The starting design is an antibody Fv directed at ThiS, a sulfur carrier protein of thiamine biosynthesis.

Target sequence: MTSSSSVHHSLSATPAPAPAASPAPGSSTHTVSVNGQPRDVAAGTTLDTLVTTLTAAPSGVAAAVNETVVPRAEWPGTLLGEGDRVEVLTAVQGG

Starting design: VH: QVQLQESGPGLVKPSQTLSLTCSFSGFSIDTSGVLNGWIRQPSGKGLEWLAHIIPKNLKGYNPSLKSRLTISKDTSKNQVSLKITSVTAADTAVYFCARGDIAYMSFDSWGQGTLVTVSS VL: DIQMTQSTSSLSASVGDRVTITCRASQSVYGDLNWYQQKPGKAVKLLIYWASSLQSGVPSRFSGSGSGTDYTLTISSLQQEDFATYFCQQSAYTPLTFGQGTKLEIK

Modelled complex:
């Protein structure tokens, strides 16, 4: 029996999102990177909020902050700060 | 067919560094969506997750051991390695490498394990 | 750390029996729960992932169910090759943690 990757979930294409709440003038934001691309997030943004902005199907993704994998149940408690490097990886489609 | 084979020292003296290597055949460790990890089982006890590594060199460590653990991979040799520093008798166990799925952090393929004994 | 408790450490059964093995988490693991089979001298085998999904190549007599803190592995008609130790494992929180195991023995 070949060792197989478990069920692979396709990441659904998301429609163009409505903008997240824009920071008011004078409110604080952080610049993070997401998969190598800079992105501003409001102070207080969690990993859960960021990932749900990127995909409707978070069960098919893994996430890491600053090279450390963060399990899905910990995303709501993971606060993003200035300079954080976020990686969002999808499971292999098909196969 | 996918095979995983642990290689380790068998016997290590206290305070030394334990080094383990998992060699993969029939499968590339850099395959997208794949997680590689290490789990140990002390004699007569349960399984303890130690660390894992996923694509882009992203890592997870058991927090109780994190200061002593280093997981790494060498894609040219198709190998994943684990180092445990400052070993004690409590580190005596069978050490398994395993392959899994990043979406579920489930381990769908395991090596047969290698016994490491820490003793003077 | 999330404690995974398998209340029965050893269970005796006969070929043909329906067997249920339970696993309780110290807090909800949100269905991030996997089941494994371990036999001496053999590689550990994944049976069930995501609480109820059957791993490829695993016989359909194995099934998983549960949610929140309470999960079960069921073997609908026990076969000779099913005598082994069974572990649950959660992946909702760091560290990943395993139950202590349930050894299934021939009655």
């Amino acid at each position: 029996m070949t060792s197989s990757s478990s069920v692979h979930h396709s990441l659904s294409a998301t429609p163009a999102p409505a903008p997240a709440a824009s920071p008011a003038p004078g409110s604080s934001t952080h610049t993070v990177s997401v998969n190598g691309q800079p992105r501003d997030v409001a102070a207080g943004t969690t990993l859960d909020t960021l990932v749900t902005t990127l995909t409707a199907a978070p069960s098919g993704v893994a996430a890491a902050v600053n090279e450390t994998v963060v399990p899905r149940a910990e995303w709501p408690g993971t606060l993003l700060g200035e300079g954080d490097r976020v990686e969002v990886l999808t499971a292999v489609q098909g196969g | 067919q996918v095979q995983l084979q642990e290689s380790g020292p068998g016997l290590v003296k206290p305070s030394q560094t334990l080094s383990l290597t998992c060699s993969f055949s029939g499968f590339s460790i850099d395959t997208s969506g794949v997680l590689n990890g290490w789990i140990r089982q002390p004699s007569g006890k349960g399984l303890e997750w130690l660390a894992h590594i996923i694509p882009k060199n992203l890592k997870g460590y058991n927090p109780s051991l994190k200061s002593r653990l280093t997981i790494s991979k060498d894609t040219s040799k198709n190998q994943v390695s684990l180092k445990i520093t400052s070993v004690t008798a409590a580190d005596t166990a069978v050490y398994f490498c395993a392959r899994g799925d990043i979406a579920y952090m489930s381990f769908d393929s395991w090596g047969q394990g290698t016994l490491v004994t820490v003793s003077s | 750390d999330i404690q995974m408790t398998q209340s029965t450490s050893s269970l005796s059964a006969s070929v043909g029996d329906r067997v249920t093995i339970t696993c309780r988490a110290s807090q909800s693991v949100y269905g991030d729960l996997n089941w494994y089979q371990q036999k001496p001298g053999k590689a550990v085998k994944l049976l069930i992932y995501w609480a109820s999904s059957l791993q490829s190549g695993v016989p359909s007599r194995f099934s998983g169910s549960g949610s929140g803190t309470d999960y079960t592995l069921t073997i609908s008609s026990l076969q000779q090759e099913d005598f082994a130790t069974y572990f649950c494992q959660q992946s909702a929180y760091t560290p990943l943690t395993f139950g202590q195991g349930t050894k299934l023995e021939i009655k």

Binder residues are marked heavy or light and numbered sequentially along each chain. Every structure and outcome here is computed, so statements about binding describe predicted interface quality, with no experiment behind them.

The heavy chain covers the target's strands. In CDR-H2, heavy Ile54, Lys56 and Leu58 gather around target Leu89, heavy Lys56 forms a salt bridge with target Glu87, and the backbone of heavy Lys59 pairs with that of target Glu67 and Val69. In CDR-H3, heavy Ile102 also meets target Leu89, while heavy Ala103 rests on target Gly60.

The light chain faces a short helix. Light Asp32 forms a salt bridge with target Arg72, and light Ala92, Tyr93 and Thr94 of CDR-L3 run along target Ala73 and Glu74.

## Round 1: heavy G33L

Relative to the starting design, the first incumbent, heavy G33L is predicted to be detrimental to binding. Heavy Gly33 in CDR-H1 only grazes target Thr90, Ala91 and Val92, and with leucine there the binder cannot be placed reliably. The gap may be too tight for leucine, and glycine stays.

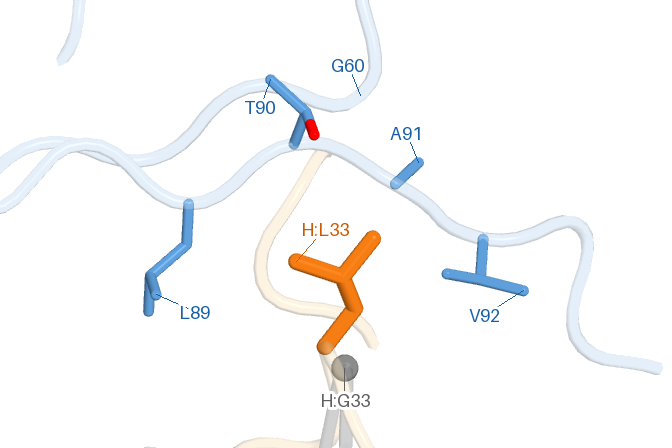
Heavy G33L near target Thr90, Ala91 and Val92, with the old side chain in gray, the new one in orange and target residues in blue. Here and below, any dashes link polar atoms that lie close in one sampled model; the text follows the consensus of the predictions, so the two can differ.

## Round 2: light Y49L

Taken on its own, light Y49L appears binding-neutral in the prediction. Neither tyrosine nor leucine makes a lasting contact with the target from this framework position, which probably explains why losing the ring matters little. The edit is not kept.

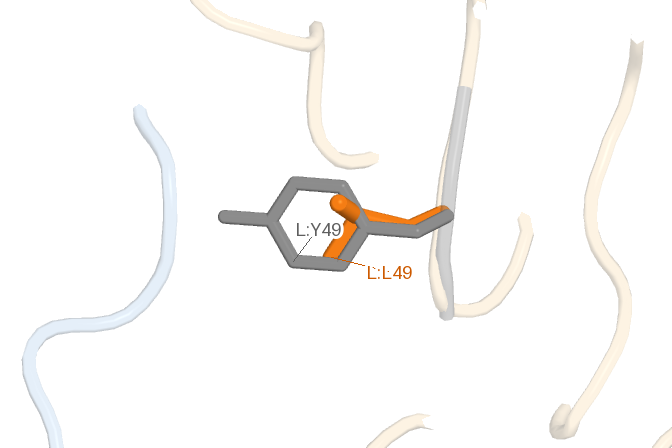
Light Y49L, with the old binder laid onto the new pose and no target residue near enough to draw.

## Round 3: light A92G

Grafting light A92G onto the incumbent improves its predicted grip on the target. Alanine and glycine make the same backbone hydrogen bond with target Ala73, so the contacts do not explain the gain. Glycine allows more backbone angles and may let CDR-L3 settle against the helix with less strain. The edit is carried forward.

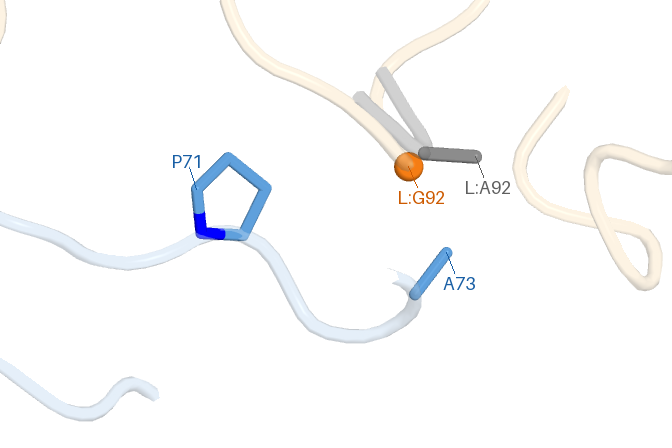
Light A92G beside target Pro71 and Ala73.

## Round 4: heavy Y104L

The heavy Y104L variant, modelled with the target, is seemingly a stronger binder. The CDR-H3 tyrosine only brushes target Ser59 and Arg72, and leucine has no steady partner. Heavy Ala103 gains packing against target Val61 but gives up its backbone hydrogen bond to target Arg72, and light Tyr30 leaves target Ala73. Removing a bulky, little-used ring may let the loop reseat. This variant becomes the incumbent.

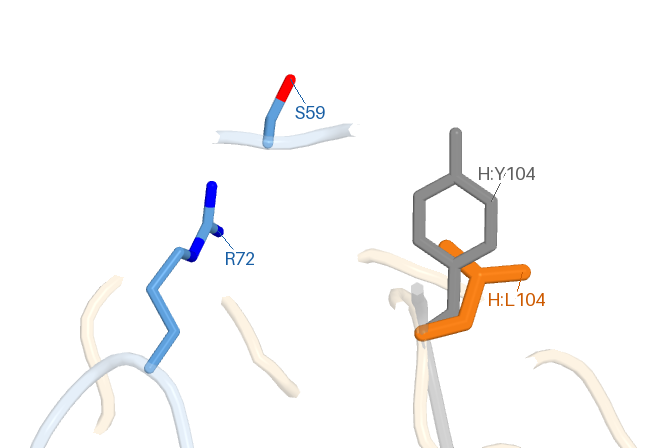
Heavy Y104L with target Ser59 and Arg72.

## Round 5: light S91Y

As for light S91Y, the binder is predicted to end up binding much worse. The CDR-L3 serine makes slight contact with target Pro71, whereas the tyrosine variant has no dependable pose. There is probably too little room for a ring so near the helix, and serine is retained.

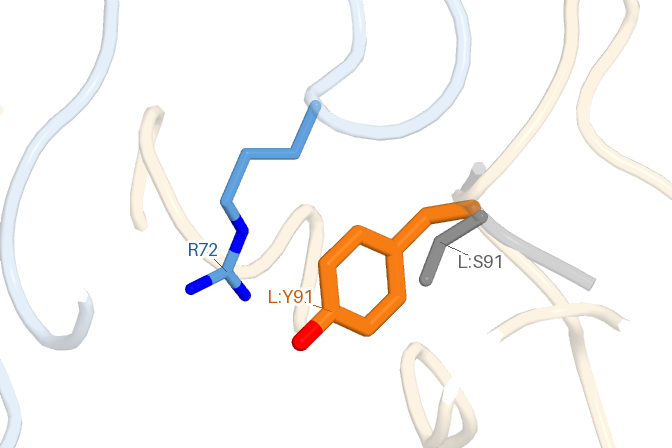
Light S91Y next to target Arg72.

## Round 6: heavy D101Y

Compared with the incumbent, heavy D101Y is expected to be highly detrimental to binding. Heavy Asp101 in CDR-H3 skims target Ala91 and Val92, and with tyrosine the placement of the binder becomes uncertain. Such faint contacts hardly account for the loss; the aspartate may help shape the loop, or the ring may not fit. The edit is dropped.

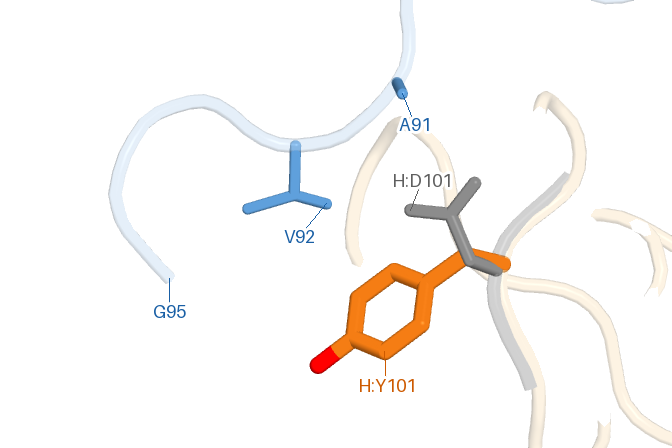
Heavy D101Y laid onto the earlier design's pose, with target Ala91, Val92 and Gly95.

## Round 7: heavy G33D

By itself, heavy G33D appears to make little difference to predicted binding. Aspartate rests against target Ala91 and Val92, which glycine scarcely reaches, and light Gly92 adds a backbone hydrogen bond with target Glu74. The cost of putting a charge beside nonpolar side chains may cancel these gains. The incumbent keeps glycine.

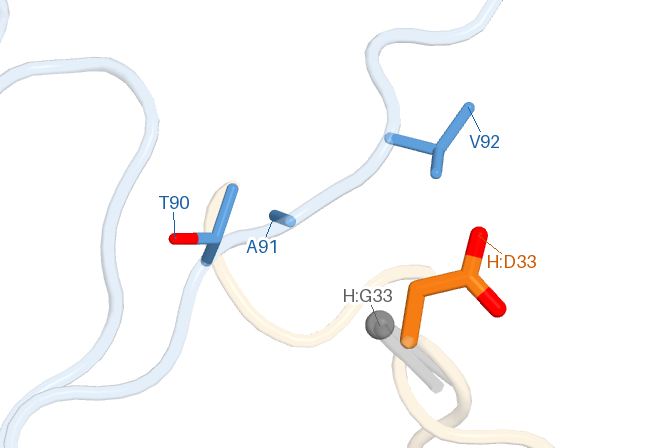
Heavy G33D beside target Thr90, Ala91 and Val92.

## Round 8: heavy K59A

Putting heavy K59A into the incumbent greatly loosens its modelled grip. Alanine preserves the backbone hydrogen bonds with target Glu67 and Val69, but the incumbent's contact between heavy Pro55 and target Leu89 disappears. The lysine side chain may help position CDR-H2 or complement nearby acidic residues, though its direct contacts do not show this. Lysine stays.

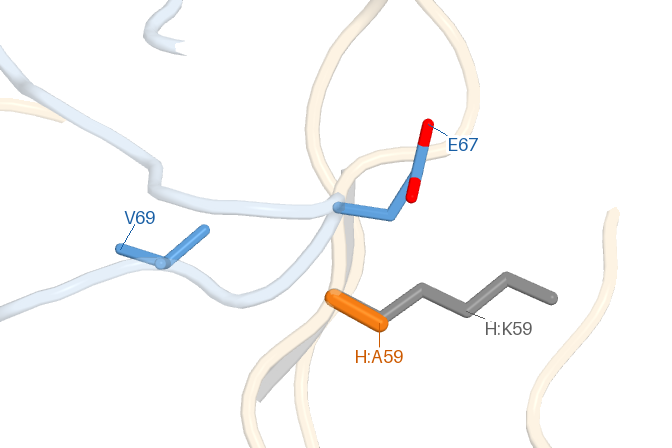
Heavy K59A with target Glu67 and Val69.

## Round 9: light Y93R

Modelled in complex, the light Y93R variant looks like a far weaker binder. Tyrosine lies against target Ala73 and Glu74, while arginine yields no trustworthy pose despite the chance to pair with that glutamate. A broad ring seems to suit this helix surface better than a flexible, charged chain, and tyrosine is retained.

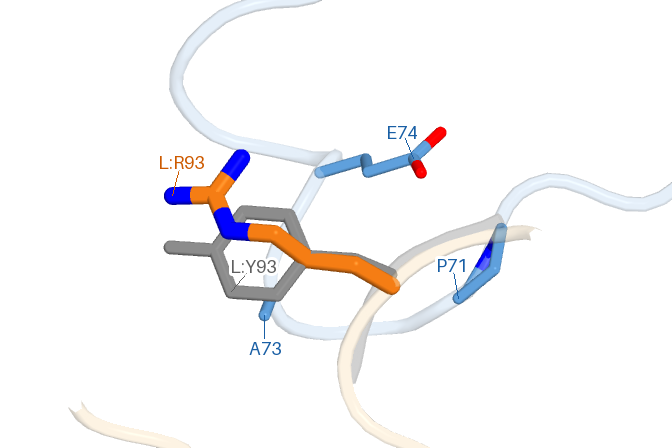
Light Y93R near target Pro71, Ala73 and Glu74.

## Round 10: heavy G33W

With heavy G33W, predicted binding ends up much worse. Glycine's glancing contact with target Thr90, Ala91 and Val92 gives way to a complex with no well-defined arrangement. As with leucine, crowding is a plausible cause, and the indole ring needs still more room. The incumbent stands.

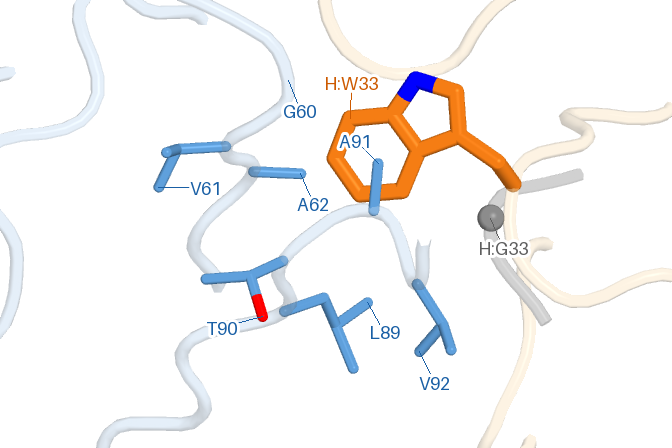
Heavy G33W among target Gly60 to Ala62 and Leu89 to Val92.

## Round 11: heavy G33Q

Heavy G33Q is predicted to be strongly detrimental relative to the incumbent. Glutamine does pack against target Val92, but lacks the packing on target Ala91 that aspartate achieves. Aspartate, the smallest of these replacements for glycine, is the only one tolerated, which suggests limited space. Glycine again stays.

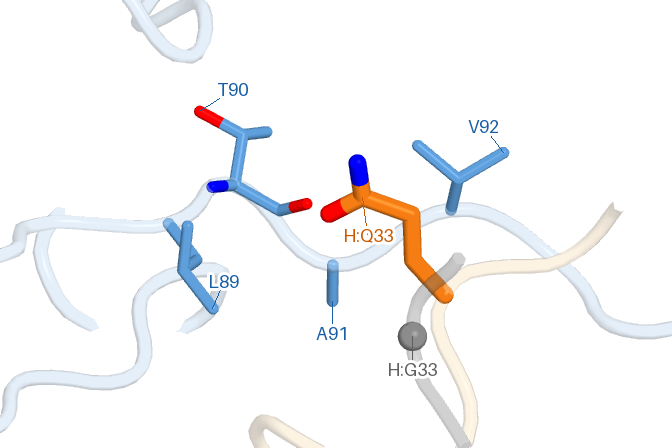
Heavy G33Q alongside target Leu89, Thr90, Ala91 and Val92.

## Round 12: light G92P

Taken alone, light G92P appears to disfavor binding sharply in the model. Glycine hydrogen-bonds to the backbone of target Ala73, whereas the proline variant cannot be positioned with confidence. Proline's ring restricts the backbone and adds bulk, so the order of glycine, then alanine, then proline fits a need for flexibility or close approach. The edit is discarded.

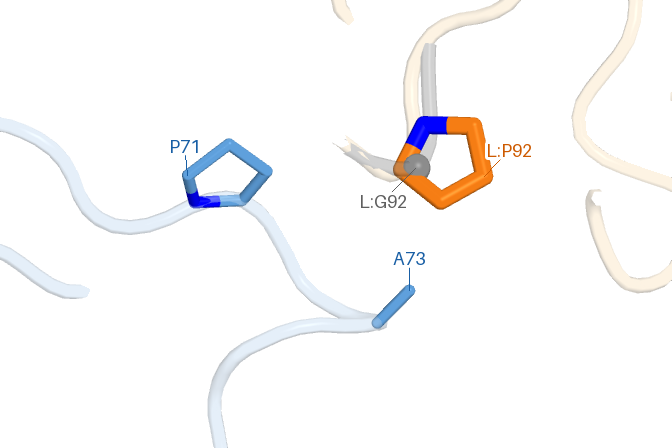
Light G92P beside target Pro71 and Ala73.

## Round 13: heavy I102M

Adding heavy I102M to the incumbent tightens its computed grip. Methionine keeps isoleucine's contacts with target Ala62 and Leu89, and trades target Ala91 for Thr90. Both side chains are hydrophobic, but the longer, unbranched one may follow the surface of the strands more closely. The edit joins the incumbent.

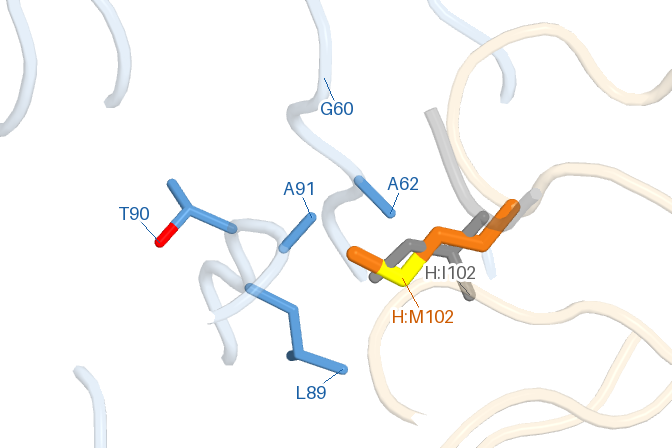
Heavy I102M with target Ala62, Leu89, Thr90 and Ala91.

## Round 14: heavy L58K

The modelled heavy L58K variant is seemingly a much weaker binder. Leucine spans target Ala64, Glu67, Glu87 and Leu89. Lysine keeps the first three and forms a salt bridge with target Glu67, but both it and heavy Pro55 lose target Leu89. The charge pair apparently cannot repay the lost hydrophobic packing, and leucine stays.

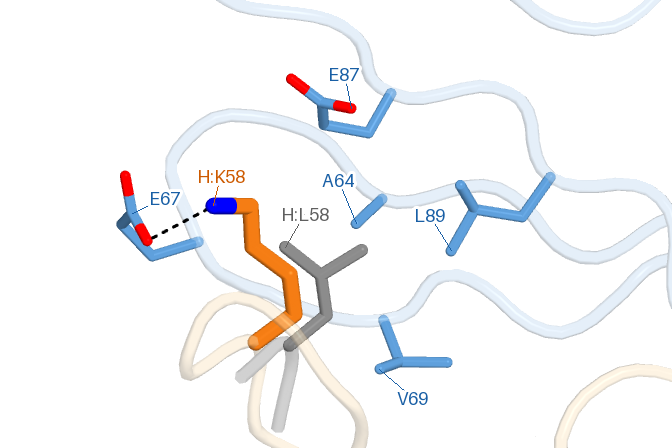
Heavy L58K amid target Ala64, Glu67, Glu87 and Leu89.

## Round 15: heavy L58V

As for heavy L58V, the binder is expected to bind far worse. Leucine's packing across target Ala64, Glu67, Glu87 and Leu89 is replaced by an uncertain pose. Valine is shorter and branches nearer the backbone, which suggests that this site needs reach and shape as well as hydrophobicity. The incumbent is unchanged.

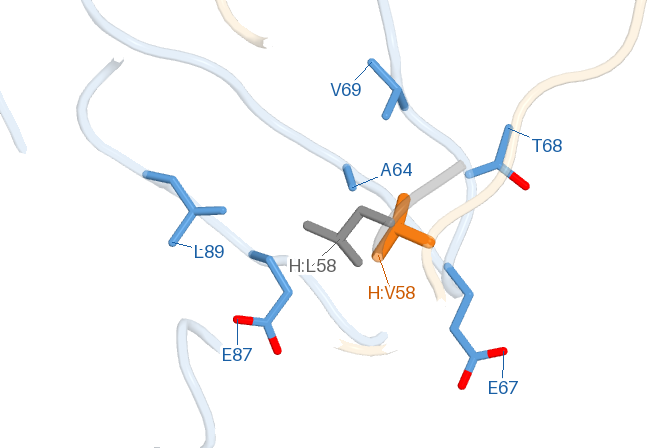
Heavy L58V with target Ala64, Glu67, Glu87 and Leu89.

## Round 16: heavy M102W

Against the incumbent, heavy M102W is predicted to harm binding. Tryptophan retains methionine's contacts with target Ala62, Leu89 and Thr90, adds target Ala91 and hydrogen-bonds to the backbone of target Gly60. However, heavy Pro55 comes away from target Leu89, so the rigid ring may win its contacts at the expense of CDR-H2. Methionine is kept.

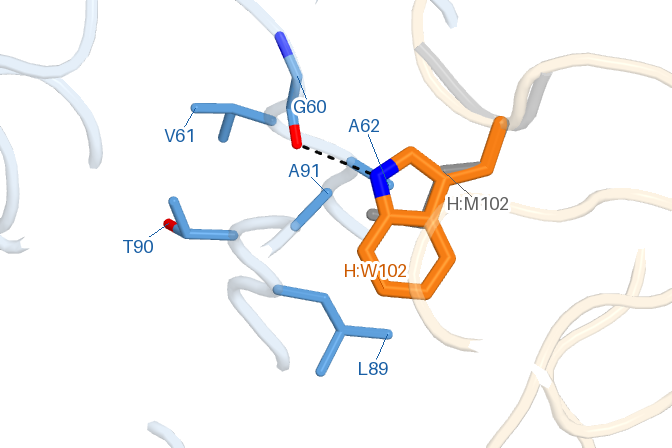
Heavy M102W, with the old binder laid onto the new pose, near target Gly60, Ala62, Leu89, Thr90 and Ala91.

## Round 17: heavy M102Y

On its own, heavy M102Y appears to weaken predicted binding greatly. Tyrosine still covers target Ala62 and Leu89, and both it and heavy Ser32 form hydrogen bonds to the backbone of target Thr90. Methionine's packing on that threonine is lost, and heavy Pro55 again leaves target Leu89. Rings seem to disturb the fit here, although the contacts do not settle why tyrosine fares worse than tryptophan. The edit is dropped.

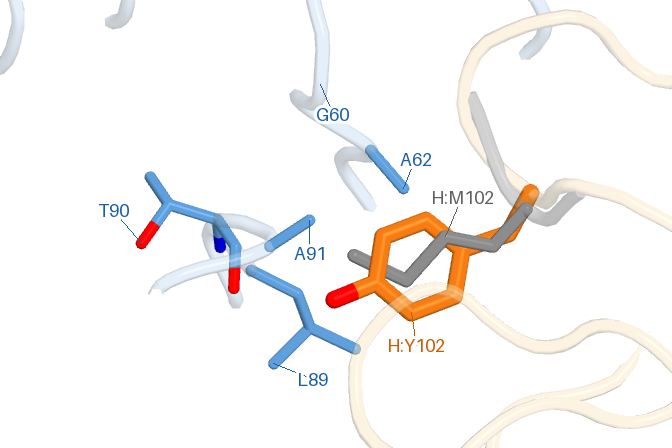
Heavy M102Y beside target Ala62, Leu89 and Thr90.

## Round 18: light D32R

Grafting light D32R onto the incumbent loosens its predicted grip. The CDR-L1 salt bridge with target Arg72 is replaced by two positive charges close together, and light Gly92 loses its backbone hydrogen bond with target Ala73. Repulsion probably nudges the light chain away from the helix. Aspartate stays.

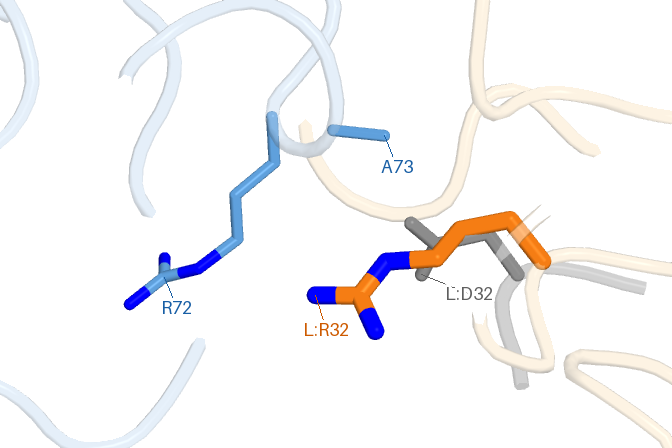
Light D32R near target Arg72 and Ala73.

## The final design and what the target wants

The best design overall is light A92G + heavy Y104L + heavy I102M. It is predicted to bind far better than the start, and its interface is modelled with confidence.

Final design: VH: QVQLQESGPGLVKPSQTLSLTCSFSGFSIDTSGVLNGWIRQPSGKGLEWLAHIIPKNLKGYNPSLKSRLTISKDTSKNQVSLKITSVTAADTAVYFCARGDMALMSFDSWGQGTLVTVSS VL: DIQMTQSTSSLSASVGDRVTITCRASQSVYGDLNWYQQKPGKAVKLLIYWASSLQSGVPSRFSGSGSGTDYTLTISSLQQEDFATYFCQQSGYTPLTFGQGTKLEIK

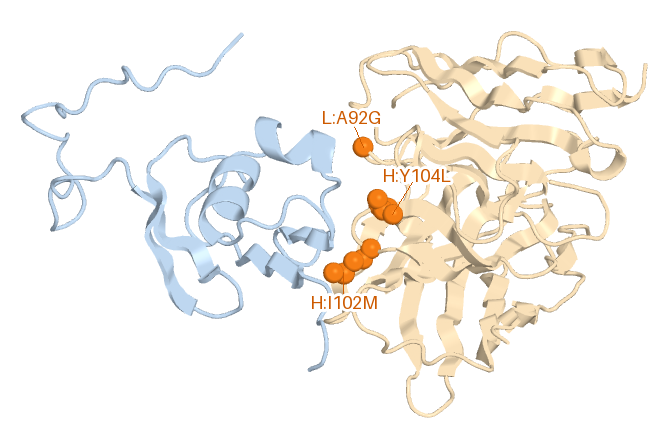
The whole final complex, with the target pale blue, the binder pale orange and side chains that differ from the start as orange spheres.

On the strands, the predictions favor well-fitted hydrophobic cover for target Leu89, supplied by heavy Ile54, Pro55, Leu58 and Met102, with heavy Lys56 pairing with target Glu87 alongside. Leucine is preferred at heavy 58, and flexible methionine over isoleucine or an aromatic ring at heavy 102. Heavy 59 does much better as lysine than as alanine, even though its hydrogen bonds use the backbone.

At the helix, they favor an acidic light 32 opposite target Arg72, glycine at light 92 and tyrosine at light 93 against target Ala73 and Glu74. Where contact is slight, they prefer compact residues at heavy 33, heavy 101 and light 91, and leucine over tyrosine at heavy 104.

The predictions argue against bulk at those lightly touching sites, proline at light 92 and arginine at light 32 or 93. They also disfavor trading packing for polar contacts: every variant seen to part heavy Pro55 from target Leu89 fares worse, even when it gains a hydrogen bond or salt bridge.